# Tuning an antibody against a helix-turn-helix protein

The target is a helix-turn-helix protein from the bacterial order Hyphomicrobiales. Its binding site spans helical surfaces and a loop near the N-terminus, mixing hydrophobic, polar and charged side chains.

Target sequence: MKLTQWRLTQIKTLTECAALFGLASARTYQRYETGETRADADLVEVIARRTDGQVTATDMHDTRLDWLKVNRPEKFPEAAE

Starting antibody Fv: VH: EVQLVQSGAEVKKPGESLKISCRGSGYTSTFNFFGWVRQMPGKGLEWMGIIYPGLGRTRYSPSFQGQVTISADKSINTAYLQWSSLKASDTAMYYCARWTFPLYPGEEYTDYWGQGTLVTVSS VL: DIQMTQSPSSLSASVGDRVTITCRASQSIGTGLNWYQQKPGKTPKLLIYAASRLQSGVPSRFSGSGSGTDFTLTISSLQPEDFATYYCQQDGGYVLISFGQGTKVEIK

Co-folded model of the target and the binder:
């Protein structure tokens, strides 16, 4: 499941997830959750482990890809068609 | 149309138990929270706790942890707030609220409030 | 826990005034902040969500700004129907928790 959906099923705040995943602030966590910032492999592994496999590497990739398609459409010339 | 209908006003004595209800209708999403909010006479809004009925998961404000029980019956779209032993300081208006939130493009964050249940606890 | 502090606790203003209410979180909450209006004897009304998003049906004279710890509700030109108590609320990213203590806006 997507990270946002997982967090909401756990009734956790952005601040609590920042702490859970070892991130400096709620704003830093929020950027990963929305896909504004790409989560690297080490963070993806922490997220997968601490969500008991419910948030996968594919989920994090798809979130990042969705953000890019909306906010950086020039990277996807055929999708912009 | 979404509606939240709360149980009627209560007049109680200290030490009595009470369970008040909030029945929802007219919504189609299962990814919603119910919440309870207290407002003491002439005072501000206080978050008491929320429940996610889809998993039965509940979260309490630290000020209300162990003081009240929040529950839901998903089969009748009803949330509950319950005291085992009322105090005079529990005299307040109690609102239930239900929130929906955007997971997909074009969706909006929305809230719905019940009419309130006035609880009066006096000796 | 994260504490929400509103300023001022009350203010007096005239119709047409620009009104600014602030809310400070004890720790960063990203953009997870709502603004509510409540009139005496009425249920709270959502004005602003996600710090700056105007709720449907809310007049455009209301605006919200801020992220992190410092947030502002602005009423650009106060109307007679805007005399009320205003609350910020930490939404925690759609997990609704703690309210500020409220700001009462009164007729000058």
């Amino acid at each position: 499941m997507k990270l946002t959906q997982w967090r909401l099923t756990q009734i956790k705040t952005l601040t609590e997830c920042a702490a859970l995943f070892g991130l400096a602030s709620a704003r830093t966590y929020q950027r990963y959750e929305t896909g504004e910032t790409r989560a690297d492999a080490d963070l993806v592994e922490v997220i997968a482990r601490r969500t008991d496999g419910q948030v996968t590497a594919t989920d994090m990739h798809d979130t990042r890809l969705d953000w890019l398609k909306v906010n950086r459409p020039e990277k996807f010339p055929e999708a912009a068609e | 149309e979404v509606q939240l209908v709360q149980s009627g006003a209560e007049v109680k004595k200290p030490g009595e138990s009470l369970k008040i209800s909030c029945r929802g209708s007219g919504y189609t999403s299962t990814f919603n929270f119910f919440g309870w909010v207290r407002q003491m006479p002439g005072k501000g809004l206080e978050w008491m706790g929320i429940i996610y009925p889809g998993l039965g998961r509940t979260r309490y404000s630290p000020s209300f942890q162990g003081q009240v029980t929040i529950s839901a019956d998903k089969s009748i779209n009803t949330a509950y707030l319950q005291w085992s032993s009322l105090k005079a300081s529990d005299t307040a208006m109690y609102y239930c609220a239900r929130w929906t939130f955007p997971l997909y493009p074009g969706e909006e964050y929305t809230d719905y409030w019940g009419q309130g249940t006035l609880v009066t606890v006096s000796s | 826990d994260i504490q929400m502090t509103q300023s001022p606790s009350s203010l007096s203003a005239s119709v047409g005034d620009r009104v600014t209410i602030t809310c400070r979180a004890s720790q960063s909450i990203g953009t997870g902040l709502n603004w509510y209006q409540q009139k005496p004897g009425k249920t709270p009304k959502l004005l602003i969500y996600a710090a700056s998003r105007l709720q449907s049906g809310v007049p455009s004279r209301f605006s919200g700004s801020g992220s992190g710890t410092d947030f502002t509700l602005t009423i650009s030109s106060l109307q007679p129907e805007d005399f009320a108590t205003y609350y910020c609320q930490q939404d925690g990213g759609y997990v609704l928790i703690s309210f500020g203590q409220g700001t009462k806006v009164e007729i000058k």

Numbering runs sequentially along each chain. All structures and binding effects here are computed predictions, not measurements. Each candidate mutates the working design, the best so far, and is compared with it.

## Heavy p.Arg57Tyr, light p.Gln27Trp/p.Ile29Asp

The predicted verdict on these mutations is reduced binding. Heavy Arg57 originally hydrogen-bonds to the backbone of target Thr9 and rests against Gln10 and Ile11, while both light residues only graze the target. The candidate has no reliable pose, so the cause is unclear.

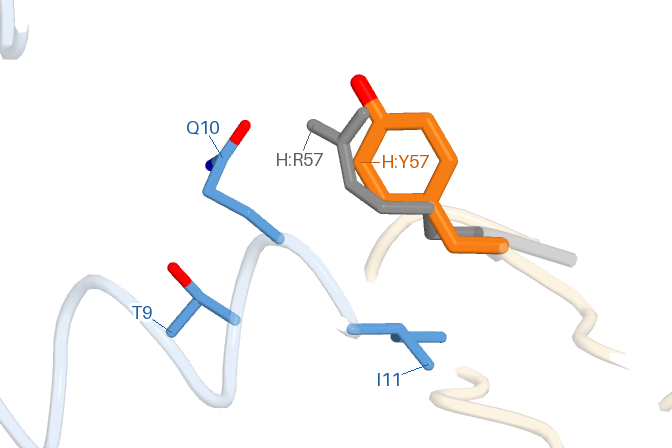
Heavy p.Arg57Tyr by target Thr9, Gln10 and Ile11, with the old side chain gray, the new orange and the target blue. Here and below, any dashes link polar atoms that lie close in one sampled model; some don't hold up in repeat predictions, and the text doesn't count them.

## Heavy p.Phe101Arg/p.Leu103Trp, light p.Gly92Met

With these mutations, the modelled interaction is essentially undisturbed. Heavy Arg101 still meets target Leu8, and the broad ring of heavy Trp103 covers target Thr4, Gln5 and Leu8. Light position 92, however, loses its backbone hydrogen bonds to target Arg7 and Leu14. Gains and losses may cancel, and the starting design stays.

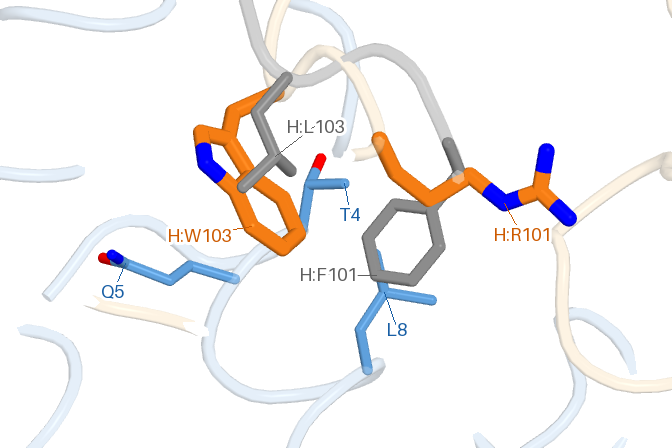
Heavy p.Phe101Arg/p.Leu103Trp by target Thr4, Gln5 and Leu8.

## Heavy p.Arg57Leu/p.Phe101Leu, light p.Ile97Val

Carrying these mutations, the modelled complex appears less stable than the working design. Leucine cannot make heavy Arg57's side-chain hydrogen bond, and offers target Leu8 less surface than heavy Phe101. Light Ile97 only brushed target Thr13. Without a dependable pose, these explanations remain guesses.

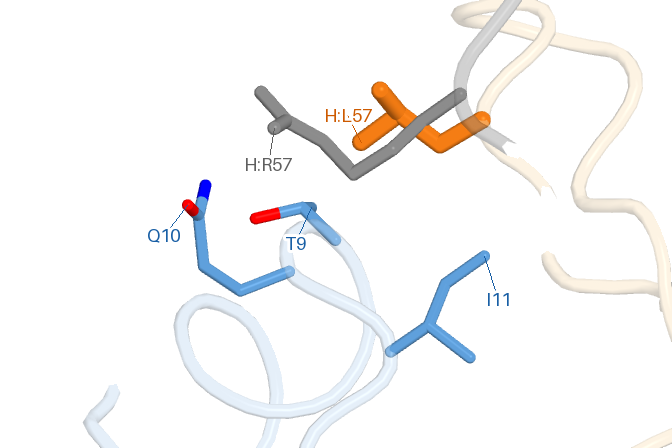
Heavy p.Arg57Leu by target Thr9, Gln10 and Ile11.

## Light p.Val95Ala

The predicted verdict on p.Val95Ala is improved binding. Valine lay against target Ile11 and Lys12, whereas alanine just skims Thr13. Light Gly92 and Gly93 each give up backbone hydrogen bonding, but heavy Arg57 now bonds to target Gln10 and heavy Leu103 reaches Gln5. A smaller side chain may let the antibody settle more comfortably. This becomes the working design.

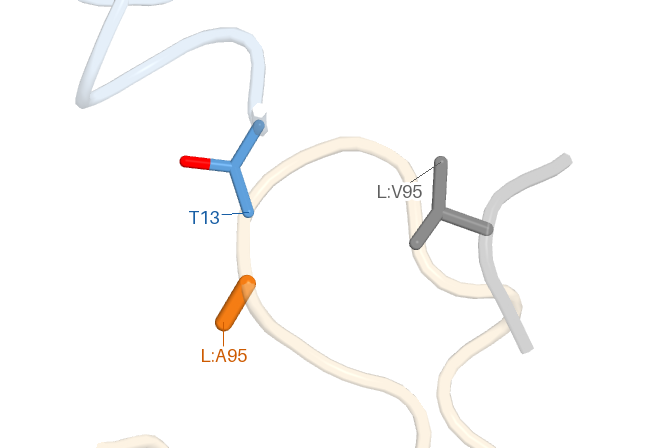
Light p.Val95Ala by target Thr13, with the old binder laid onto the new pose.

## Heavy p.Arg59Gln

Due to p.Arg59Gln, the predicted interaction is severely undermined. Heavy Arg59 lies against target Ile11, hydrogen-bonds to its backbone and forms a salt bridge with Glu16. Glutamine is shorter and neutral, so it cannot supply that bridge, and no credible pose emerges. As a lone mutation, this points directly to the arginine's importance.

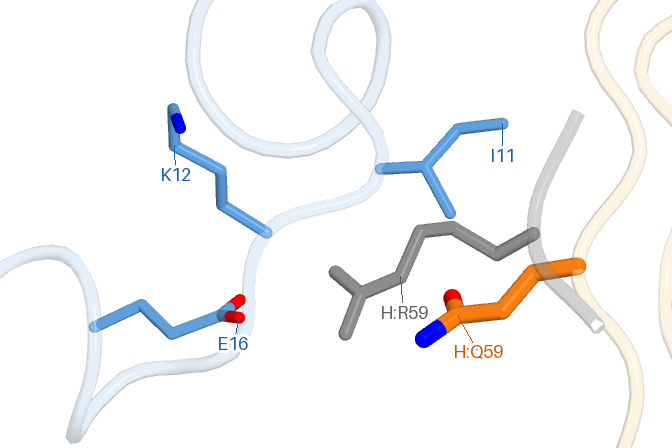
Heavy p.Arg59Gln by target Ile11, Lys12 and Glu16.

## Heavy p.Tyr52Trp/p.Arg57Lys/p.Pro105Val

With these mutations, the modelled complex appears less stable. Heavy Trp52 keeps target Thr9 but trades Ile11 for Leu8, and heavy position 105 loses its contact with target Val70. Heavy Lys57 preserves the positive charge yet drops the hydrogen bond to target Gln10, suggesting that charge alone is insufficient there.

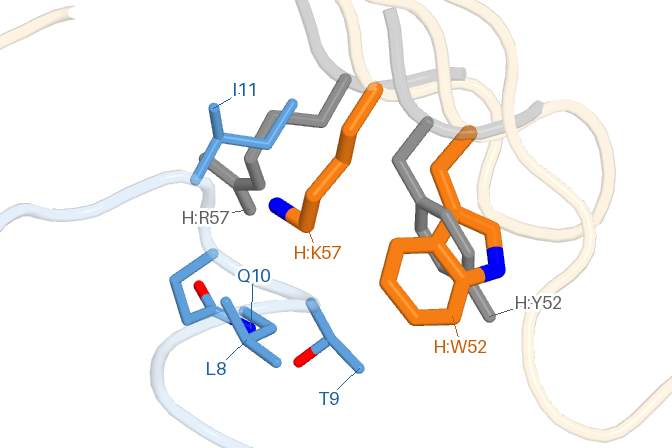
Heavy p.Tyr52Trp/p.Arg57Lys by target Leu8, Thr9, Gln10 and Ile11.

## Heavy p.Leu55Asn/p.Arg57Asn, light p.Gly30Leu

The predicted verdict on this trio is improved binding. Heavy position 55 switches from resting on target Thr9 to hydrogen-bonding with its backbone. Heavy Asn57 bonds there too, leaving target Gln10 but keeping Ile11. Short amides seem well suited to this exposed backbone.

Light Leu30 adds packing against target Arg27 and Gln30, where glycine made no lasting contact, and light Ala95 now meets target Ile11 and Lys12. No mutation can claim sole credit, and all three enter the working design.

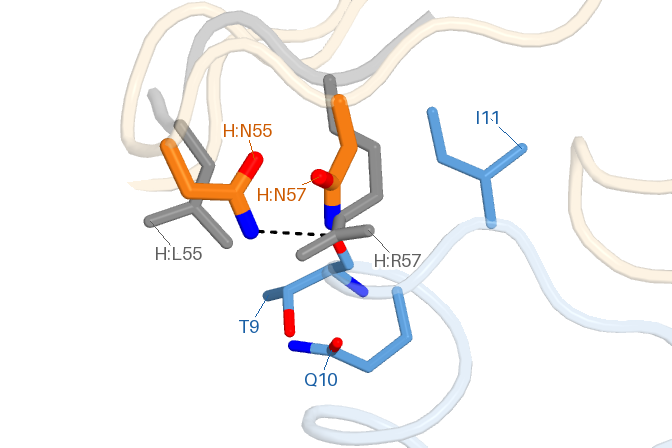
Heavy p.Leu55Asn/p.Arg57Asn by target Thr9, Gln10 and Ile11.

## Heavy p.Tyr52Ile/p.Asn57Pro, light p.Leu30Ile

These mutations sharply undermine the predicted interaction. Proline has no hydrogen-bond donor, and heavy positions 55 and 57 both release the backbone of target Thr9. Light Ile30 keeps target Arg27 but loses Gln30. Heavy Ile52's added contact with target Ile11 and new light-chain backbone bonds apparently cannot compensate.

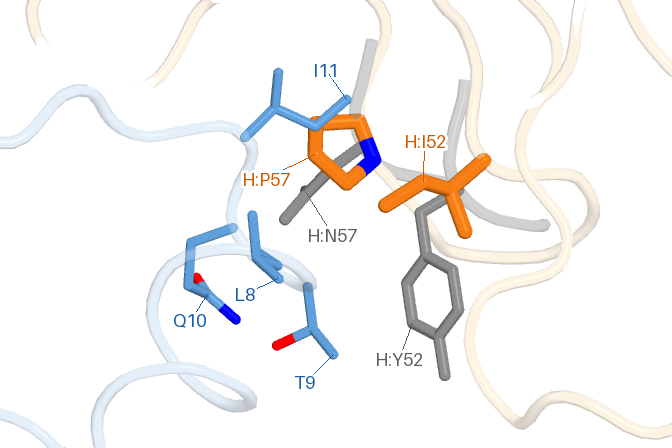
Heavy p.Tyr52Ile/p.Asn57Pro by target Leu8, Thr9, Gln10 and Ile11.

## Heavy p.Ile51Val/p.Asn57Ser, light p.Leu30Gln

Carrying these mutations, the modelled complex appears less stable. Heavy Ser57 still touches target Ile11 but loses the Thr9 bond, perhaps for lack of reach. Light Gln30 gives up leucine's packing on target Arg27 and only grazes target Gln30. Heavy position 51 had little contact to lose.

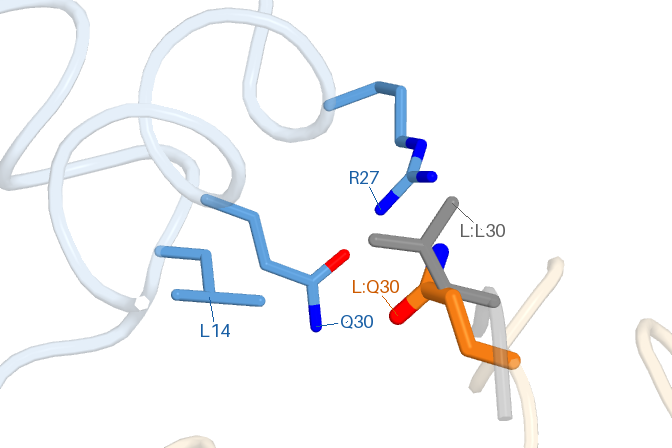
Light p.Leu30Gln by target Leu14, Arg27 and Gln30.

## Heavy p.Ile51Met/p.Arg59Glu, light p.Ala95His

The predicted verdict here is greatly reduced binding, with no trustworthy pose. Heavy Glu59 puts a negative charge where arginine paired with target Glu16, which plausibly causes repulsion. Light His95 may also crowd target Ile11, Lys12 and Thr13, where alanine fitted. The part played by heavy Met51 is unclear.

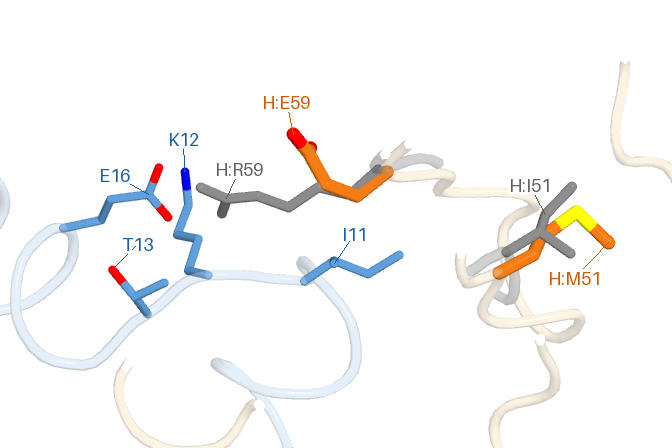
Heavy p.Ile51Met/p.Arg59Glu by target Ile11, Lys12, Thr13 and Glu16.

## Light p.Gly92Glu/p.Tyr94Met

This pair leaves the predicted interaction about the same. Light Glu92 rests on target Leu14, where glycine had only glancing contacts nearby, and light Met94 takes over tyrosine's contact with target Leu8. Either hydrophobic surface seems adequate in this pose. The working design is unchanged.

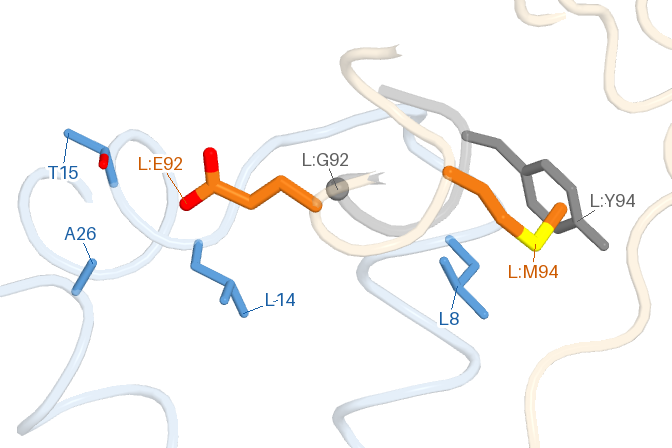
Light p.Gly92Glu/p.Tyr94Met by target Leu8, Leu14, Thr15 and Ala26.

## Heavy p.Phe33Glu/p.Glu108Arg

Carrying this pair, the modelled complex appears far more stable. Heavy position 33 largely lets go of target Leu8 and Thr9, while heavy 108, previously out of contact, now lies against Leu8.

The pose shifts: heavy Phe31 withdraws from target Gln5 and Thr9, and heavy Phe101 takes over both, adding a backbone hydrogen bond to Gln5. The gain may come from this reseating more than from either new side chain. Both mutations join the working design.

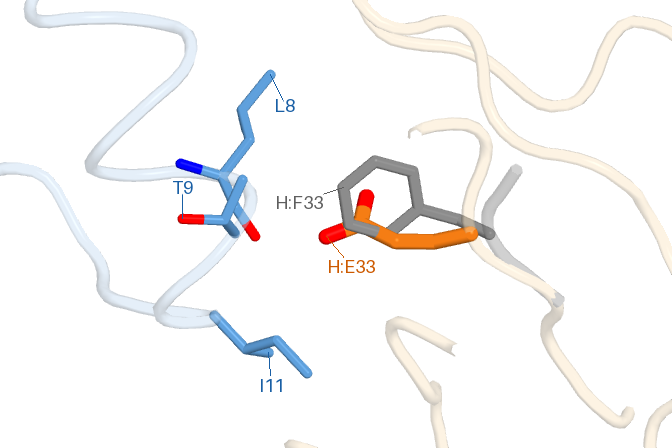
Heavy p.Phe33Glu by target Leu8, Thr9 and Ile11.

## Light p.Leu30Lys/p.Tyr94Ile

The predicted verdict on this pair is much weaker binding. Light Lys30 brings a positive charge close to target Arg27, probably repelling it. In the shifted pose, light Tyr94 covers target Leu14 and Ala26 and hydrogen-bonds to Gln30. Isoleucine, lacking the ring and hydroxyl, keeps only the backbone bond to target Thr15.

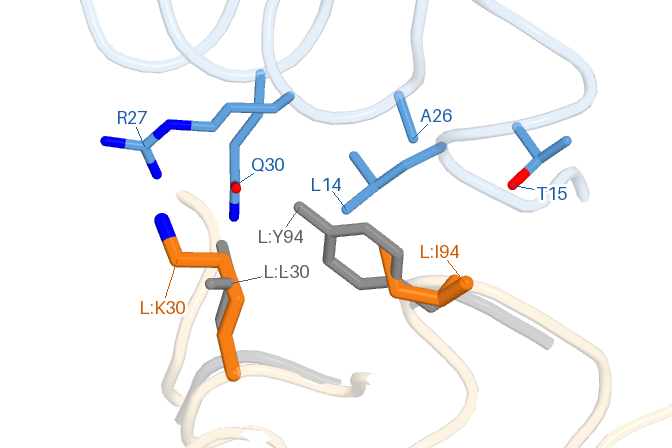
Light p.Leu30Lys/p.Tyr94Ile by target Leu14, Thr15, Ala26, Arg27 and Gln30.

## Heavy p.Phe101Ile/p.Glu107Leu

Due to these mutations, the predicted interaction is badly undermined. Heavy Ile101 still meets target Gln5, Leu8 and Thr9 but loses the backbone bond to Gln5, and heavy Tyr104 leaves target Thr63. Heavy 107 has no stable contact before or after. Isoleucine's branching near the backbone may disturb the loop.

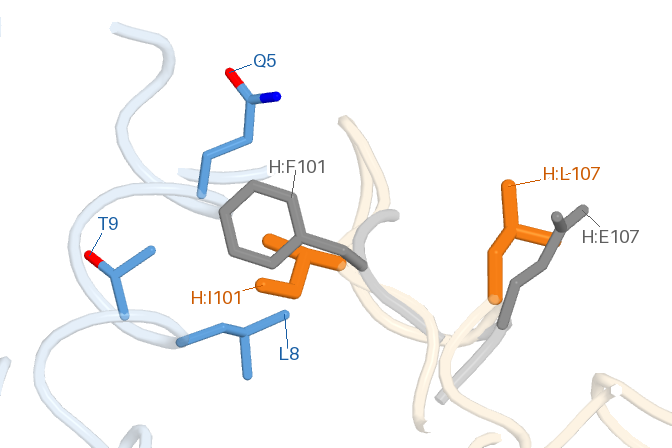
Heavy p.Phe101Ile/p.Glu107Leu by target Gln5, Leu8 and Thr9.

## Heavy p.Phe31Asp/p.Pro105Thr/p.Glu107Leu

With these mutations, the modelled complex appears much less stable. Heavy Pro105 sat against target Thr4, Glu33 and Thr34, whereas threonine only skims Gln30. Heavy Asp31 and Leu107 make little contact. Heavy Phe101 loses its bond to target Gln5, and heavy Arg108 nears the like-charged target Arg7. Proline's rigidity may have kept this loop in place.

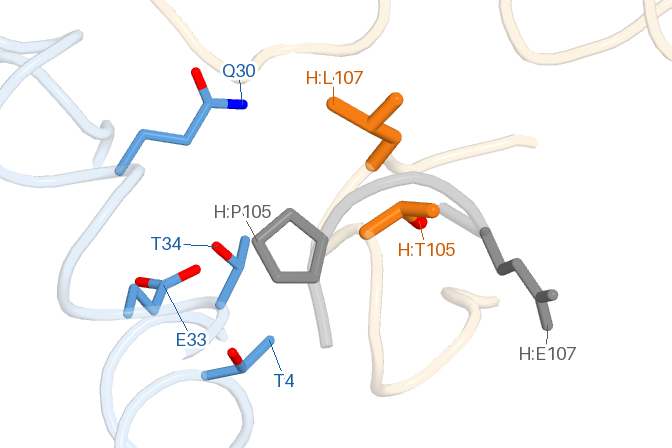
Heavy p.Pro105Thr/p.Glu107Leu by target Thr4, Gln30, Glu33 and Thr34.

## Heavy p.Phe31Asp/p.Phe101Ile, light p.Gly92Phe

The predicted verdict on this trio is greatly reduced binding. Heavy Ile101 again keeps its packing but loses the bond to target Gln5, while heavy Leu103 releases target Lys2 and Thr4. Heavy Asp31 and light Phe92 replace faint contacts with little or nothing. The recurrence casts suspicion on isoleucine, though it is never tested alone.

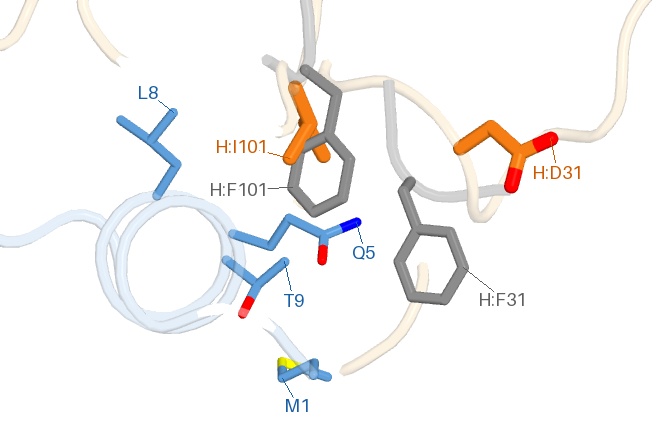
Heavy p.Phe31Asp/p.Phe101Ile by target Met1, Gln5, Leu8 and Thr9.

## What this target wants

The best design carries heavy p.Phe33Glu/p.Leu55Asn/p.Arg57Asn/p.Glu108Arg and light p.Gly30Leu/p.Val95Ala. It is predicted to bind far better than the start, with a confidently modelled interface.

Final sequence: VH: EVQLVQSGAEVKKPGESLKISCRGSGYTSTFNEFGWVRQMPGKGLEWMGIIYPGNGNTRYSPSFQGQVTISADKSINTAYLQWSSLKASDTAMYYCARWTFPLYPGERYTDYWGQGTLVTVSS VL: DIQMTQSPSSLSASVGDRVTITCRASQSILTGLNWYQQKPGKTPKLLIYAASRLQSGVPSRFSGSGSGTDFTLTISSLQPEDFATYYCQQDGGYALISFGQGTKVEIK

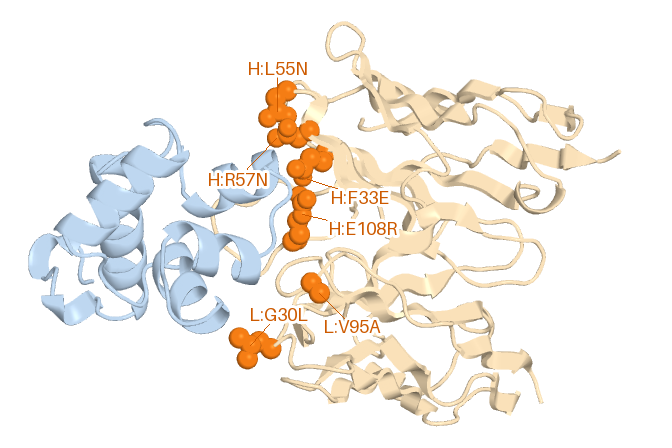
The final complex, with the target pale blue, the binder pale orange and side chains that differ from the start as orange spheres.

The predictions most clearly favor arginine at heavy 59, pairing with target Glu16 and the Ile11 backbone, and a small residue at light 95. The remaining preferences come from grouped mutations and are less certain.

Around target Thr9 and Ile11, the models favor asparagine at heavy 57 for backbone hydrogen bonding, supported by packing from heavy Ile50 and Tyr52. Along the target's first helix, they favor heavy Phe101 and Pro105 in the pose reached with heavy Glu33 and Arg108. That loop also anchors heavy Leu103 at target Thr4 and heavy Tyr104 at target Asp66. On the light chain, they favor Leu30 against target Arg27, and Tyr94 with its ring on target Leu14 and Ala26 and a hydrogen bond to Gln30.

The predictions argue against neutralizing or reversing the charge at heavy 59, placing a positive charge beside target Arg27, enlarging light 95, or preserving packing at the expense of backbone hydrogen bonds to target Gln5 and Thr9.